# Tuning a minibinder against a thioesterase

The starting design is a helical minibinder of 82 residues, modelled against a thioesterase from Alphaproteobacteria.

Target sequence: MTDLTTAGSTPGTLHHGTVLPEWIDNNGHMNLAYYLMAFDKALDDFTDAIGFTRAYRAEHQSGIFVVETHLTYGQELLEGEAFRVETRVLGIDGKKLHLFERMERASDGAQAATCEMMILHMDMQSRRSAPFPAPILAGLMELEQKAAERSLPPEVGRSIGIGQRRPR

Starting binder: MEIVYTQEELEKKFDEIYEKYVKGELTYPQMLDAFVKVAEDQPDNWKQNMEDLKKYALRKGHKDLSLAYRVVKKYVKANYDN

The binder's fourth helix supplies most of the interface. Its V71 rests against A134, A138 and M141 in a target helix, while Y75 lies along the stretch leading into that helix, P131 to A134. Binder K74 hydrogen-bonds to the backbone of target I92, and binder A78 and N79 both meet target P131. From the binder's second helix, L32 touches target A134, and P29 and D33 touch P135.

All structures and outcomes here are computed predictions, and none has been confirmed by experiment. Mutations are always in the binder, and each variant is built on the running best.

## L32->A and A78->R

The affinity of the variant with L32->A and A78->R is estimated to be far lower than that of the starting design. L32 normally touches target A134, while A78 sits against target G94 and P131 and makes a backbone hydrogen bond to K95. The variant cannot be placed reliably on the target. Arginine may crowd the loops, or alanine at 32 may leave a gap.

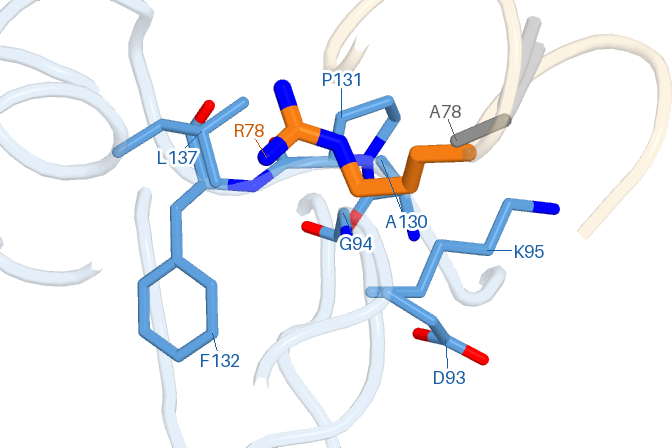
A78->R overlaid on the earlier pose near target G94, K95 and P131, with the old side chain gray, the new one orange and target residues blue. These views use one predicted model apiece and draw its polar contacts as dashes; a bond that most other predictions lack is treated as absent in the text.

## Y75->Q

With Y75->Q, affinity for the target will probably fall sharply. The tyrosine spans target P131, F132, P133 and A134, and with glutamine no convincing complex emerges. Aromatic rings sit well against prolines, and a flexible, polar amide is likely a poor substitute for that broad face.

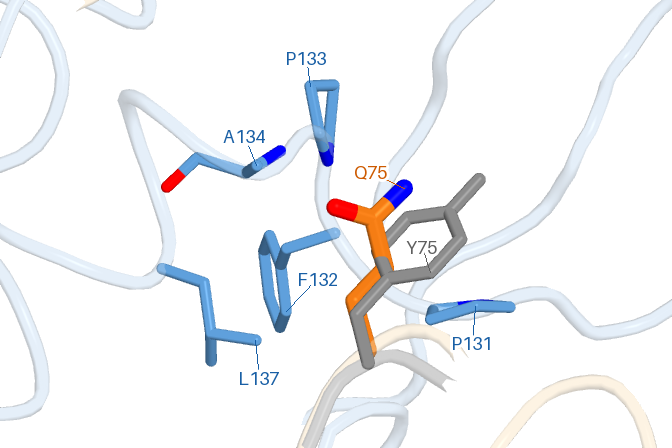
Y75->Q beside target P131, F132, P133 and A134.

## P29->Y

In the P29->Y variant, the predicted interaction is greatly weakened. Binder P29 nestles against target P135, whereas the tyrosine variant finds no dependable position. The larger ring may not fit, or the second helix may rely on proline's rigid backbone.

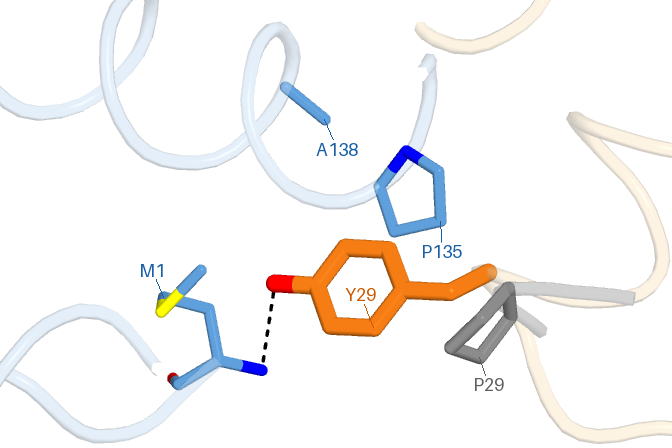
P29->Y with target M1, P135 and A138.

## K74->A and A78->G

Combining K74->A with A78->G puts estimated affinity far below that of the running best, still the starting design. Alanine cannot reproduce lysine's hydrogen bond to target I92 or its reach across D93, L137 and M141. Glycine removes the methyl group beside target G94 and P131 and tends to loosen helices. Either loss could explain why the binder's placement becomes uncertain.

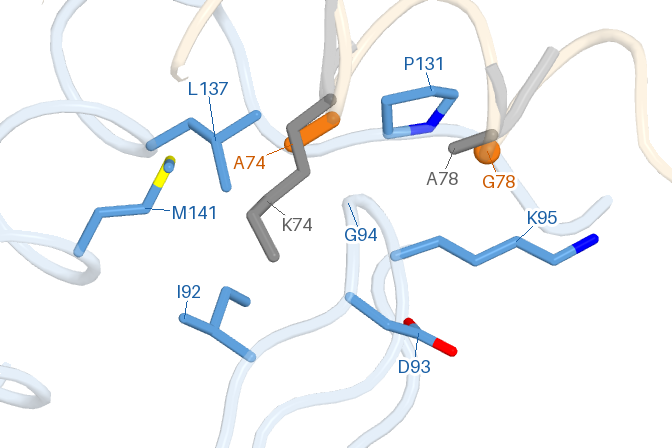
K74->A and A78->G among target I92, D93, G94, P131 and M141.

## R70->K and K74->R

With R70->K and K74->R, affinity is expected to increase. R74 keeps lysine's hydrogen bond to the target's I92 backbone and its contacts with D93, L137 and M141, and adds a salt bridge to E144. Position 70 only grazes target M141 before and after. Arginine's longer reach and broad charged tip are the likelier source of the gain, though the mutations are not tested separately. Both carry forward into the new running best.

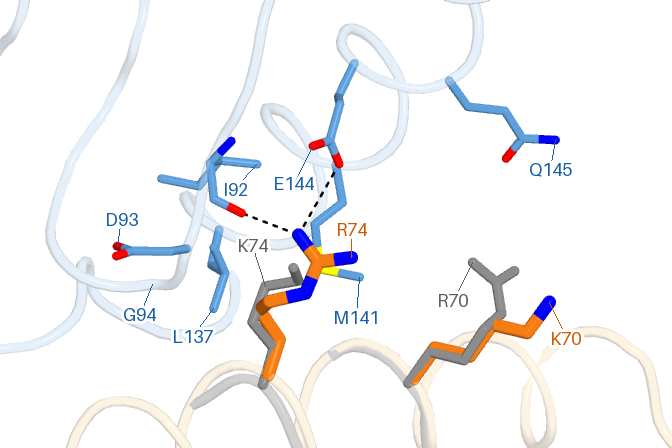
K74->R and R70->K with target I92, D93, M141 and E144.

## L32->F and Y75->E

In the variant carrying L32->F and Y75->E, the modelled interaction is much weaker. In the running best, L32 meets target A134, and Y75 covers P131 through A134 and now L137 too. The variant has no trustworthy bound arrangement. Glutamate probably suits this nonpolar patch badly, and phenylalanine's bulk may add to the trouble.

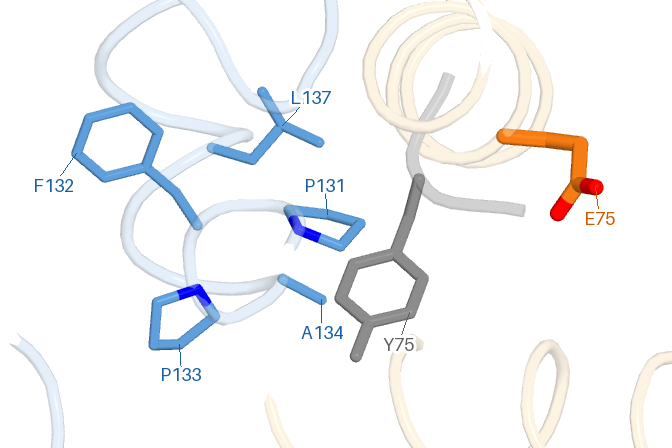
Y75->E superimposed on the earlier pose, beside target P131 to A134 and L137.

## L67->F

The L67->F variant's affinity is estimated to be higher than that of the running best. Leucine makes no consistent contact with the target, but phenylalanine reaches A138, M141 and E142 on the target helix. Its larger, flat side chain appears to bridge a gap, extending the surface that binder V71 already covers. F67 joins the running best.

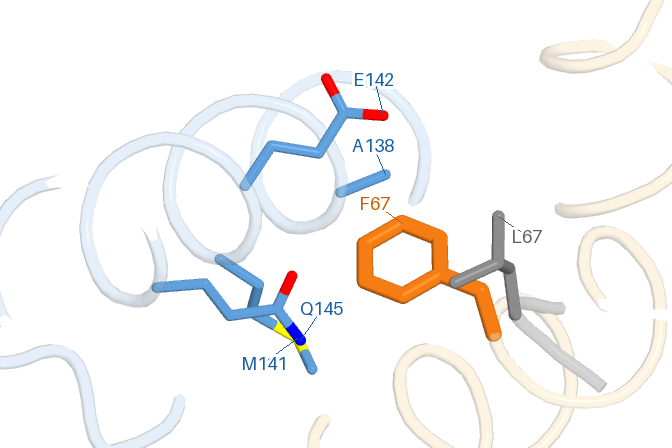
L67->F with target A138, M141, E142 and Q145.

## R74->H

With R74->H, affinity is expected to decrease. Histidine still touches target D93 and M141 but gives up the hydrogen bond to I92, the salt bridge to E144 and the contact with L137. Binder Y75 loses L137 as well. Shorter and mostly uncharged, histidine seems unable to reach arginine's polar partners.

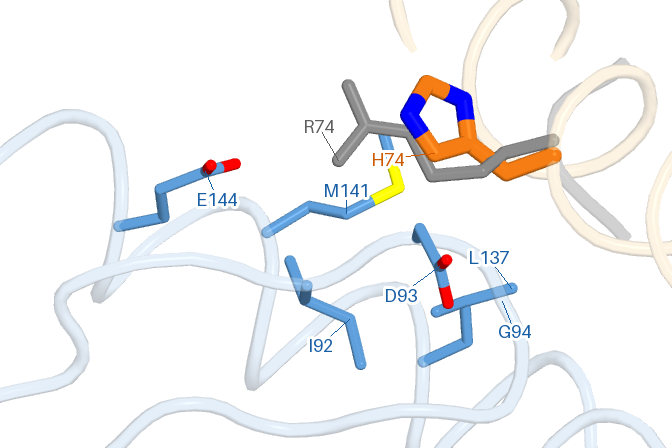
R74->H among target I92, D93, L137, M141 and E144.

## K70->I and Y75->L

Together, K70->I and Y75->L greatly weaken the predicted interaction. The binder adopts a different pose. Position 70, formerly just brushing target M141, now lies against target V66 and V67, while L75 leaves tyrosine's proline-rich patch and finds no lasting partner. Losing the ring may release the original site, and the new hydrophobic residue may favor another.

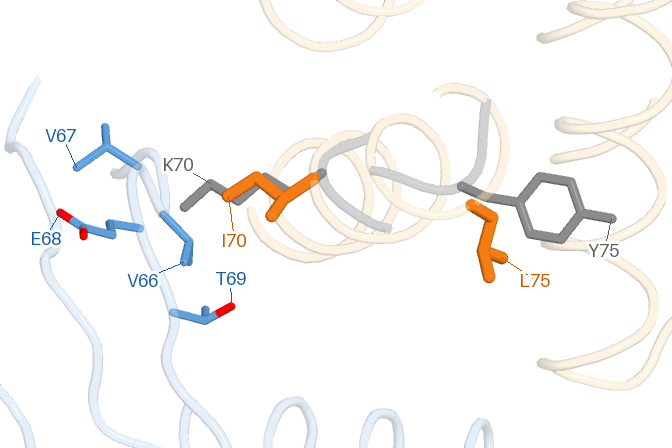
Y75->L and K70->I, with the old binder overlaid on the new pose near target V66, V67, E68 and T69.

## K70->R and R74->E

The variant with K70->R and R74->E has a lower estimated affinity than the running best. R70 skims target M141, as lysine does, and also Q145. E74 keeps only M141, losing the bonds to I92 and E144 and the contacts with D93 and L137, and binder Y75 also parts from L137. A negative charge is plausibly unwelcome near the target's acidic D93 and E144.

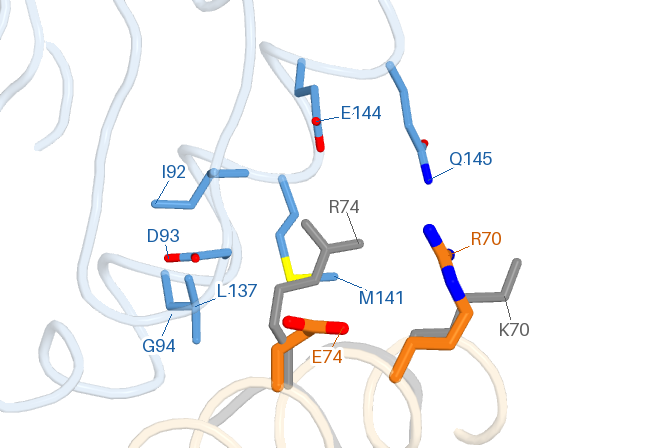
R74->E and K70->R with target I92, D93, M141, E144 and Q145.

## L32->F and F67->I

With L32->F and F67->I, affinity is predicted to drop steeply. The variant yields no reliable complex in which to follow L32's contact with target A134, or F67's with A138, M141 and E142. Isoleucine may fall short of that helix. However, earlier designs hold their pose with leucine at 67, which casts some suspicion on crowding by F32.

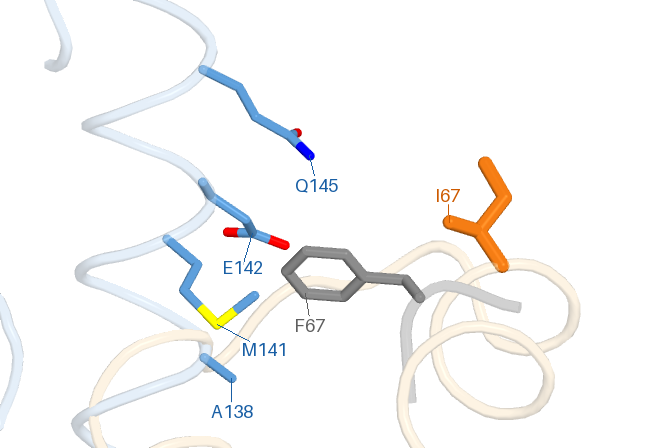
F67->I overlaid on the earlier pose, near target A138, M141 and E142.

## F67->M and Y75->I

In the variant with F67->M and Y75->I, the computed interaction is severely weakened. M67 only brushes target M141, E142 and Q145. I75 keeps target P131, A134 and L137 but loses F132 and P133. Elsewhere, binder D33, R74 and A78 separate from target P135, D93 and G94, respectively. Both replacements are hydrophobic, which suggests that ring shape matters at one or both positions.

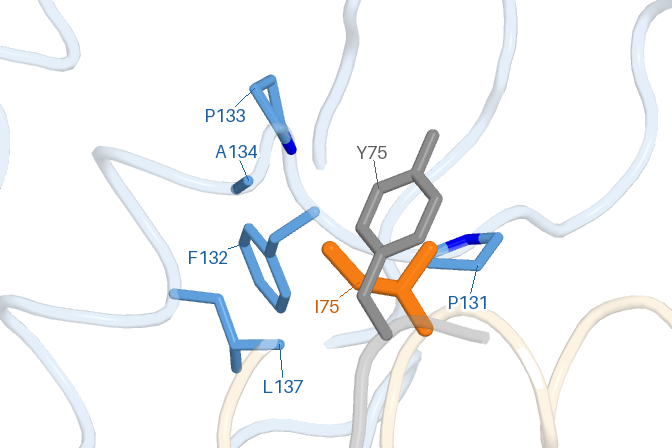
Y75->I beside target P131 to A134 and L137.

## K70->N

The K70->N variant's affinity is estimated to be far lower than that of the running best. Both side chains make only glancing contact with target M141, so the contacts do not explain this. The lost positive charge or asparagine's poor fit in helices might contribute.

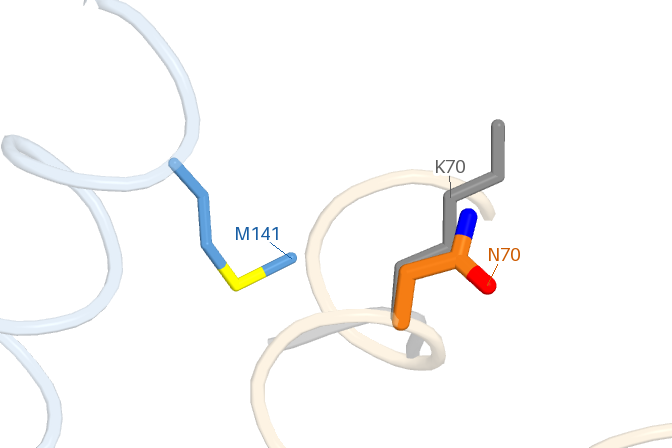
K70->N next to target M141.

## P29->D and F67->K

With P29->D and F67->K, affinity is expected to fall a long way. D29 still meets target P135. K67 forms a salt bridge with target E142 in place of the ring's packing across A138, M141 and E142, and binder V71 loses target L137. An exposed charge pair may be poor compensation for nonpolar contact, although removing the proline could also be costly.

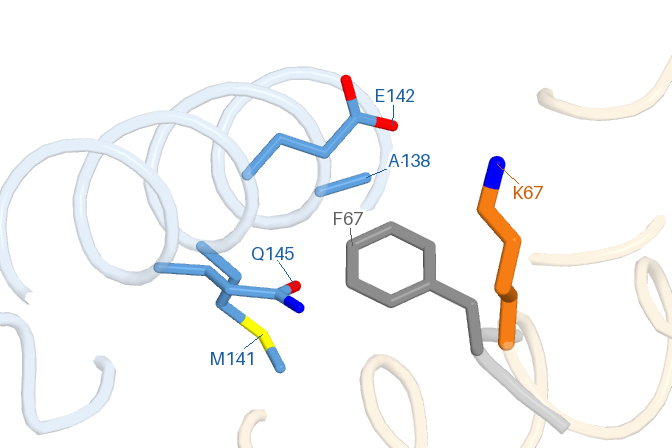
F67->K with target A138, M141, E142 and Q145.

## V36->M

In the V36->M variant, the predicted interaction is much weaker. Methionine makes firm contact with target A134, which valine scarcely reaches. Yet binder V71 and Y75 both lose A134, and binder D33 loses P135. The longer side chain seems to act as a wedge, gaining its own contact at the expense of others.

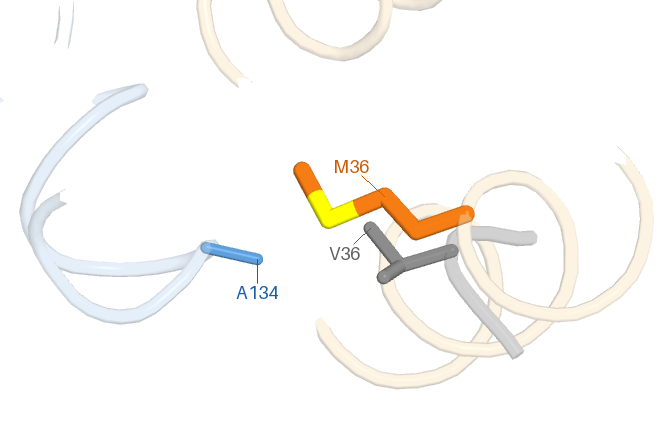
V36->M beside target A134.

## D33->P and A78->I

Estimated affinity with D33->P and A78->I is far below that of the running best. P33 stays against target P135, and I78 against G94, K95 and P131, but the backbone hydrogen bond to K95 disappears. Binder R74 gains target G94, while V71 loses A134 and Y75 loses L137. Branched isoleucine may shift the fourth helix, and proline may distort the second.

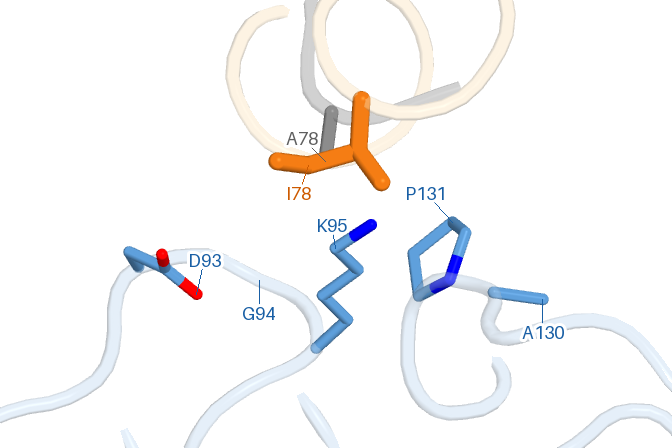
A78->I among target G94, K95, A130 and P131.

## D33->N and N79->Q

With D33->N and N79->Q, affinity is predicted to rise. Position 33 still meets target P135 and position 79 still meets P131, so the contacts offer no clear reason. Removing a charge beside one proline or lengthening the side chain beside the other could help. Both mutations are kept.

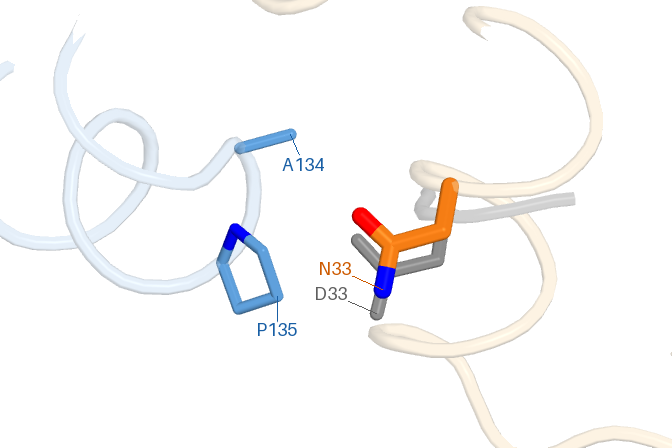
D33->N with target A134 and P135.

## The resulting design

The best design overall carries D33->N, L67->F, R70->K, K74->R and N79->Q. Its interface is modelled with confidence, and its predicted binding is far stronger than that of the starting design.

Final binder: MEIVYTQEELEKKFDEIYEKYVKGELTYPQMLNAFVKVAEDQPDNWKQNMEDLKKYALRKGHKDLSFAYKVVKRYVKAQYDN

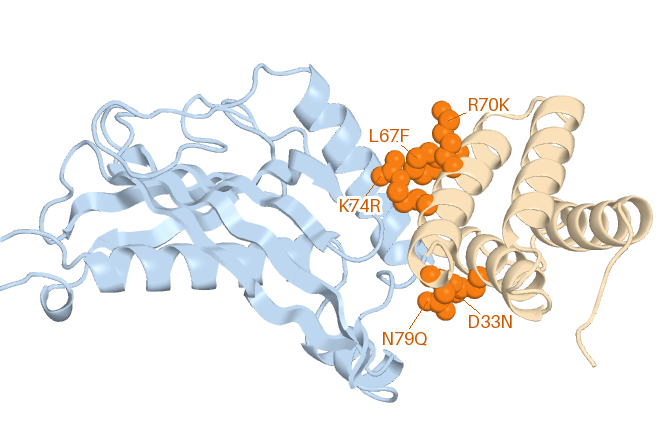
The whole final complex, with the target pale blue, the binder pale orange and side chains that differ from the start as orange spheres.

## What this target wants from a binder

The predictions favor a binder helix with an aromatic ring on either side of V71: F67 against target A138, M141 and E142, and Y75 along P131 to A134 and L137. Between them, arginine is the preferred residue tried at 74, where it reaches both the target's I92 backbone and E144. Lysine is strongly favored over asparagine at 70, despite making little contact.

Around that core, the favored design keeps a small A78 beside the target's loops, P29 against target P135, and L32 and V36 near A134. The neutral amides N33 and Q79, supported only as a pair, sit against target prolines.

The predictions argue against giving up either ring, putting histidine or an acid at 74, and adding bulk at 29 or 36. Resizing 32 or 78 also looks risky, although that evidence, like that for the acid at 74, comes only from paired mutations. A new contact is most promising when it leaves the existing ones in place.